A nanobody against a Bacillota single-stranded DNA-binding protein

The surface this nanobody covers consists of a short helix, the loop after it and a nearby strand, where charged side chains border a hydrophobic, partly aromatic patch. It belongs to a single-stranded DNA-binding protein from Bacillota. All structures and binding effects here are calculated, and only experiments could confirm them.

Target sequence: MLNKFMVAGRLTADPEIQTKGESRLCKFTIACDRPKRKGEENPETDFFTCTAWNRNADVIVDWFGKGDMVTLVGAVHINRYEKDGQKRSSTEVKVEEIHFNGGKKRENTATTANSYENPYAGTEDDPLF

Starting nanobody: QVQLQESGGGLVQAGGSLRLSCAVSGSNLIINTMGWYRQAPGKQREFVASIAPRGRAKYRDSVKGRFTISRDNAKNTVYLQMNSLKPEDTAVYYCNAEIIVSSNPGDTEDYWGQGTQVTVSS

The target's helix carries Arg55, Asp58, Val59, Val61, Asp62 and Trp63, followed by Phe64 in the loop. The strand supplies Glu97, Ile98 and His99, with Phe100 just beyond. Nanobody residues are numbered sequentially, not by an antibody scheme. Each mutant is built from and compared with the working design, the best so far, which is initially the starting nanobody.

1. R56G removes the side chain of the binder's Arg56, a CDR2 residue that forms salt bridges with the target's Asp58 and Asp62. Predicted binding is much weaker, and the mutant has no reliable placement on the target. Glycine offers neither reach nor charge, so these neighboring carboxylates probably lose an important partner.

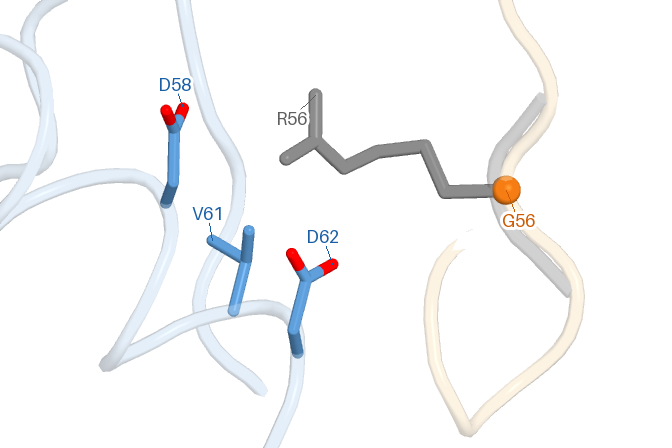
R56G beside the target's Asp58, Val61 and Asp62, with the old side chain gray, the new one orange and target residues blue. In every panel, a dashed line is a polar contact in that particular model; a bond that most other predictions lack is treated as absent in the text.

2. N32I changes the CDR1 asparagine that both hydrogen-bonds to the target's Trp63 and rests against it. Computed binding goes down sharply, and no convincing complex emerges. Although a hydrophobic residue might seem a natural neighbor for tryptophan, isoleucine's side chain cannot hydrogen-bond, which may be the problem.

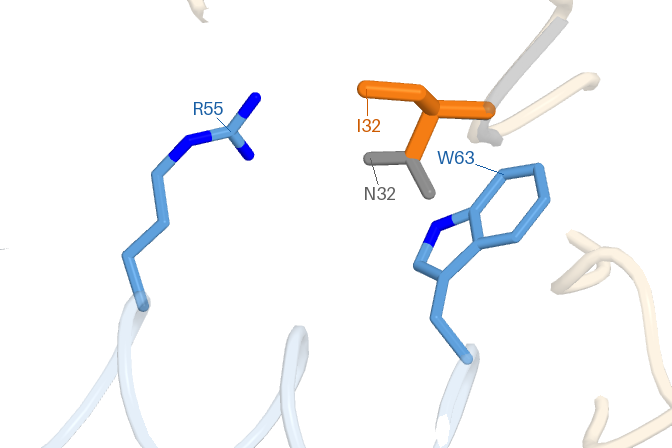
N32I with the target's Arg55 and Trp63.

3. R54M replaces a CDR2 arginine that lies against the target's Asp62 and hydrogen-bonds to the backbone of Phe64. This mutant is expected to be a far weaker binder, and its position on the target is uncertain. Methionine keeps a long, flexible chain but lacks the charged, hydrogen-donating tip, suggesting that packing alone is insufficient here.

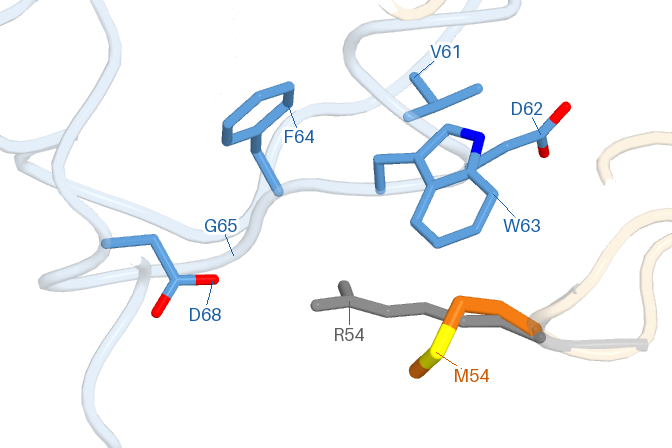
R54M with target residues including Asp62, Trp63 and Phe64.

4. N32R/K58R alters the binder's Asn32, a partner of Trp63, together with CDR2 Lys58, which sits near the like-charged Arg24 of the target. The pair is predicted to diminish binding greatly, leaving no dependable binding geometry. Arginine may be too long for position 32, and at 58 it retains the possible repulsion, but the two effects cannot be separated.

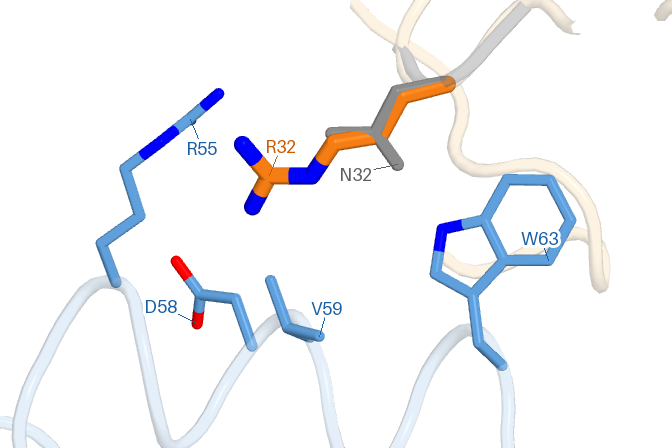
N32R near the target's Arg55, Asp58, Val59 and Trp63.

5. R56Y puts an aromatic ring in place of the binder arginine that bridges Asp58 and Asp62. Predicted binding is far weaker, with no trustworthy model of the complex. Tyrosine has bulk and a hydroxyl but, like glycine, no positive charge, so the lost salt bridges are a plausible explanation for both.

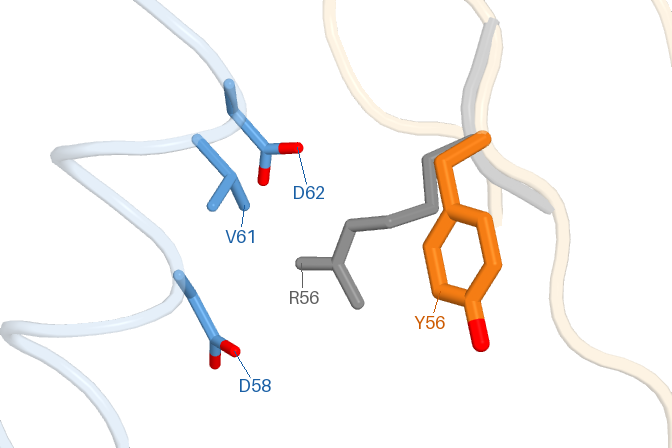
R56Y beside the target's Asp58, Val61 and Asp62.

6. I31V/A57T shortens CDR1 Ile31, which only grazes the target's Trp63, and enlarges CDR2 Ala57, which has no consistent contact with the target. Computed binding goes up, and this becomes the working design. Val31 still just grazes Trp63 and Thr57 finds no stable partner, so their contacts do not explain the gain, and neither change can be credited alone.

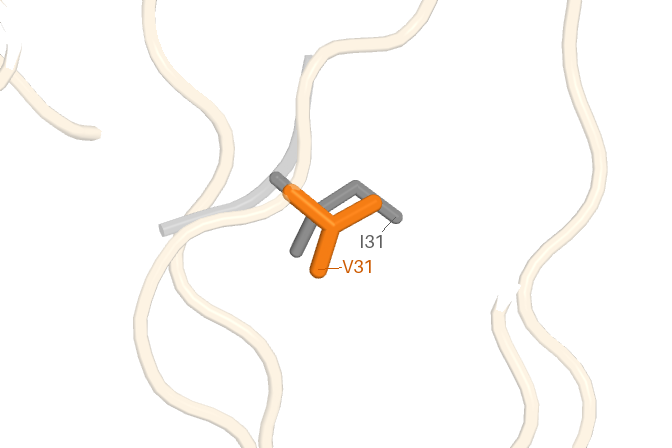
I31V, with no target residue close enough to be drawn.

7. P105N/G106P changes adjacent CDR3 residues. Pro105 nestles among the target's Val59, Trp63, Ile98 and Phe100, while the backbone of Gly106 hydrogen-bonds to Arg55. The result is expected to be a much weaker binder, and it settles into no clear orientation. Asparagine brings a polar amide to a hydrophobic patch, and proline restricts the backbone at 106; either or both could be responsible.

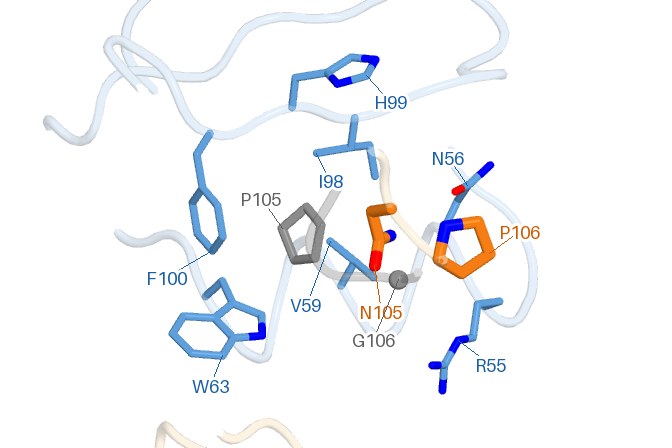
P105N/G106P with target residues including Arg55, Val59, Trp63, Ile98 and Phe100.

8. S103Y enlarges a CDR3 serine that hydrogen-bonds to the target's His99 and makes a backbone-to-backbone hydrogen bond with Phe100. Computed binding drops steeply. Tyr103 lies against Glu97 and His99, its backbone pairs with Ile98 instead, and the nanobody shifts. Binder residues Arg54 and Pro105 gain contacts, but Asn32 and Ile100 stop packing on Trp63, and Arg56 leaves Val61. The ring seems too large for the original arrangement along the strand.

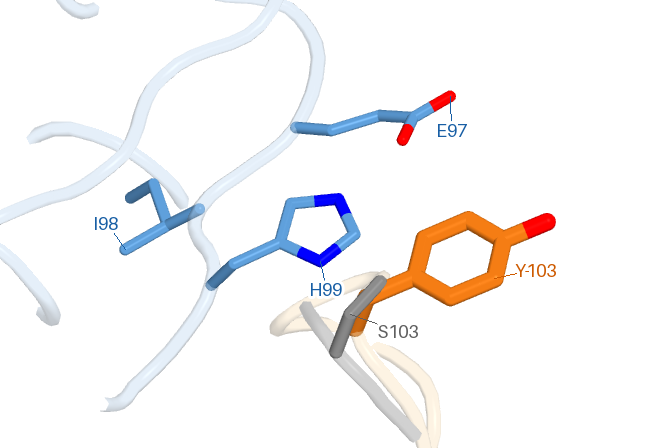
S103Y with the target's Glu97, Ile98 and His99.

9. P53R/S103R replaces CDR2 Pro53, which in the working design rests on the target's Asp62 and Trp63, and Ser103, the partner of His99 and Phe100. Predicted binding is much weaker, and the complex is poorly defined. Crowding at 103 would agree with the tyrosine result, although losing the compact, rigid proline could matter just as much.

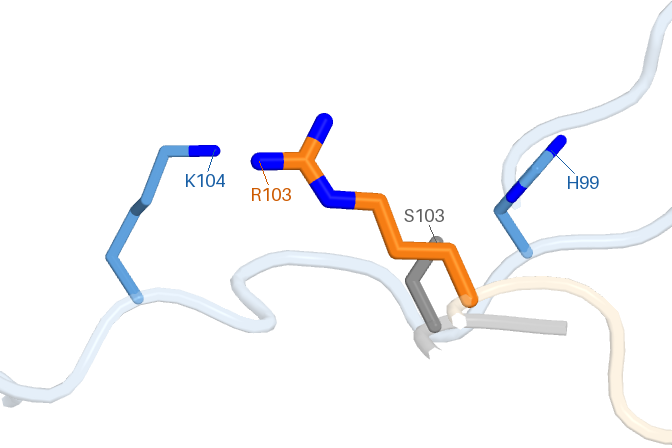
S103R near the target's His99 and Lys104.

10. T108S removes a methyl group from the CDR3 threonine that hydrogen-bonds to the target's Arg55. This is predicted to diminish binding severely, with no credible docking arrangement. Serine keeps the hydroxyl, so the contacts give no obvious explanation. Perhaps threonine's branched shape helps orient that hydroxyl or the loop.

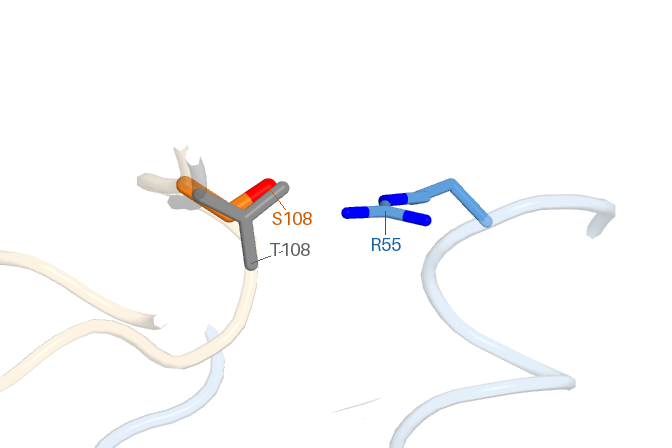
T108S beside the target's Arg55.

11. I30E/R56K changes CDR1 Ile30, which leans on the target's Trp63, and Arg56, which bridges Asp58 and Asp62 and also rests on Val61. Computed binding falls a long way, and the nanobody cannot be placed with confidence. Glutamate puts charge at a hydrophobic contact, while lysine stays positive but lacks arginine's broad hydrogen-bonding head. Because they change together, lysine's own effect remains unknown.

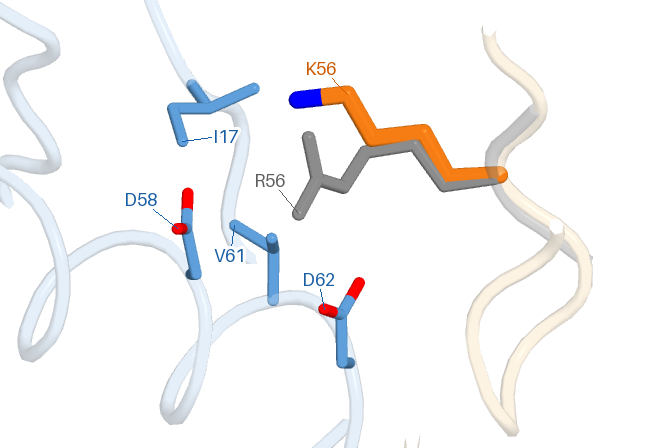
R56K with the target's Ile17, Asp58, Val61 and Asp62.

12. N104L makes a CDR3 position hydrophobic, where asparagine only brushes the target's Ile98 and His99. The mutant is expected to be a far weaker binder. Leucine brushes the same residues, yet the nanobody adopts a different pose. These light contacts do not account for the loss; asparagine may help the loop hold its shape.

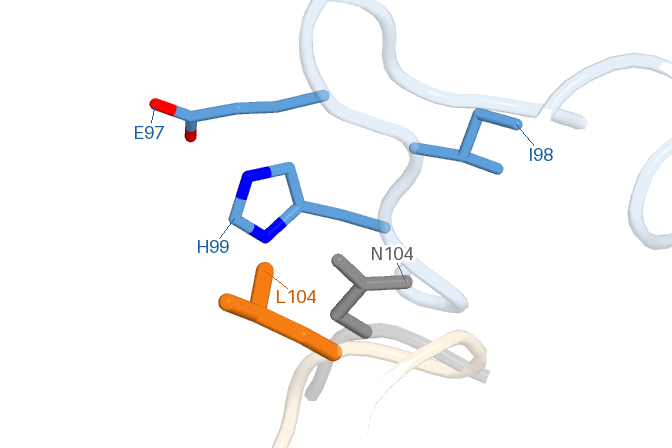
N104L with the target's Glu97, Ile98 and His99.

13. G106A adds a methyl group to the CDR3 glycine whose backbone hydrogen-bonds to the target's Arg55. Predicted binding is stronger, and the change joins I31V/A57T in the working design. Ala106 keeps that bond and also packs against Arg55. Elsewhere, the binder's Arg56 gains packing on Asp58, while its Arg54 comes near the target's like-charged Lys105. The methyl probably adds contact and steadies the loop without imposing proline's severe backbone restriction.

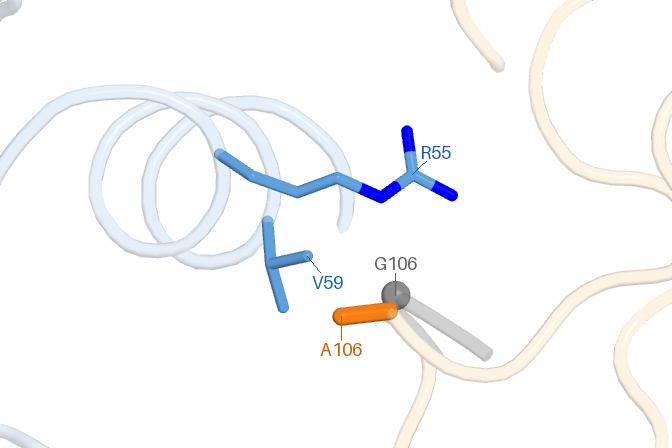
G106A with the target's Arg55 and Val59.

14. N32Y places a ring where the binder's Asn32 hydrogen-bonds to and packs against Trp63. Computed binding goes down greatly. Tyr32 hardly reaches Trp63 and the nanobody shifts, so that its Thr33 meets Trp63 and its framework residues Tyr37 and Arg45 meet the target's Tyr116. Meanwhile, binder Ile30 loses Trp63 and Pro53 loses Asp62. Together with the isoleucine and arginine mutants, this suggests that position 32 needs a small polar side chain.

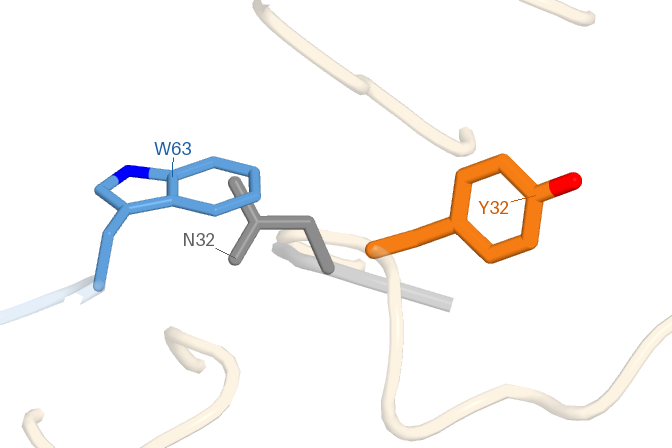
N32Y beside the target's Trp63.

15. P105L replaces the CDR3 proline seated among the target's Val59, Trp63, Ile98 and Phe100. The change is predicted to boost binding and is kept. Leu105 gives up Trp63 but touches Val59, Phe64, Ile98, His99 and Phe100, and its backbone hydrogen-bonds to that of Ile98. Binder Ile30 gains Phe100, and Arg54 gains packing on Phe64 and a backbone bond with Asp62 while leaving the target's Lys105. Pro53 loses its packing on Asp62, as does Arg56 on Asp58. Leucine likely fills the hydrophobic patch better and supplies the backbone NH that proline lacks. Asparagine has that NH too, but it is polar and was tried only alongside G106P.

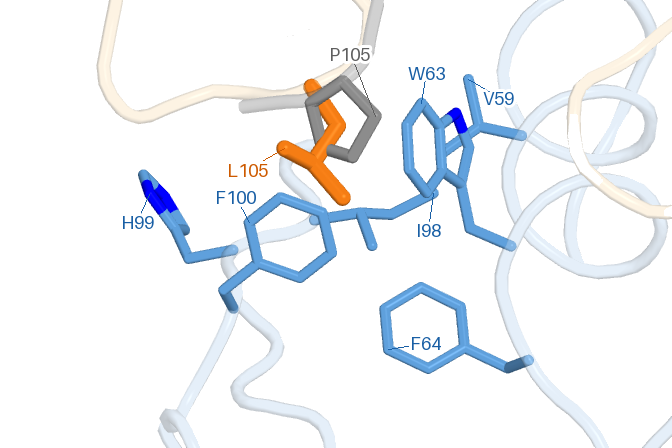
P105L among the target's Val59, Trp63, Phe64, Ile98, His99 and Phe100.

The best design overall carries I31V/A57T/P105L/G106A. Its modelled interface is well defined, and it is expected to be a much stronger binder than the starting nanobody.

Final nanobody: QVQLQESGGGLVQAGGSLRLSCAVSGSNLIVNTMGWYRQAPGKQREFVASIAPRGRTKYRDSVKGRFTISRDNAKNTVYLQMNSLKPEDTAVYYCNAEIIVSSNLADTEDYWGQGTQVTVSS

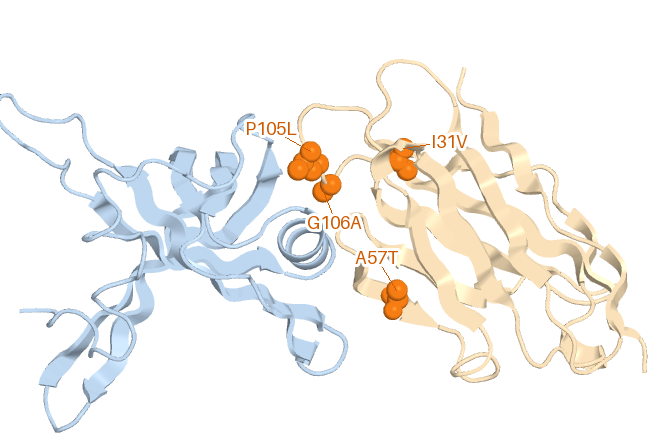
The final complex, with the target pale blue, the binder pale orange and side chains that differ from the start as orange spheres.

On the target's helix, the predictions favor arginine at binder position 56 to pair with Asp58 and Asp62, and another at 54 to reach the Phe64 backbone. The target's Trp63 is best served by a small hydrogen-bonding asparagine at 32, surrounded by the binder's hydrophobic Ile30, Pro53 and Ile100. The target's Arg55 takes a salt bridge from binder Glu98 and a hydrogen bond from Thr108, and alanine is preferred to glycine nearby at 106.

Along the strand, the predictions favor small, polar Ser103 against His99 and Asn104 beside Glu97 and Ile98, followed by leucine at 105 to fill the patch of Val59, Phe64, Ile98 and Phe100. They argue against neutral residues at binder positions 54 and 56, bulky ones at 32 and 103, leucine at 104 and even the seemingly mild substitution of serine at 108.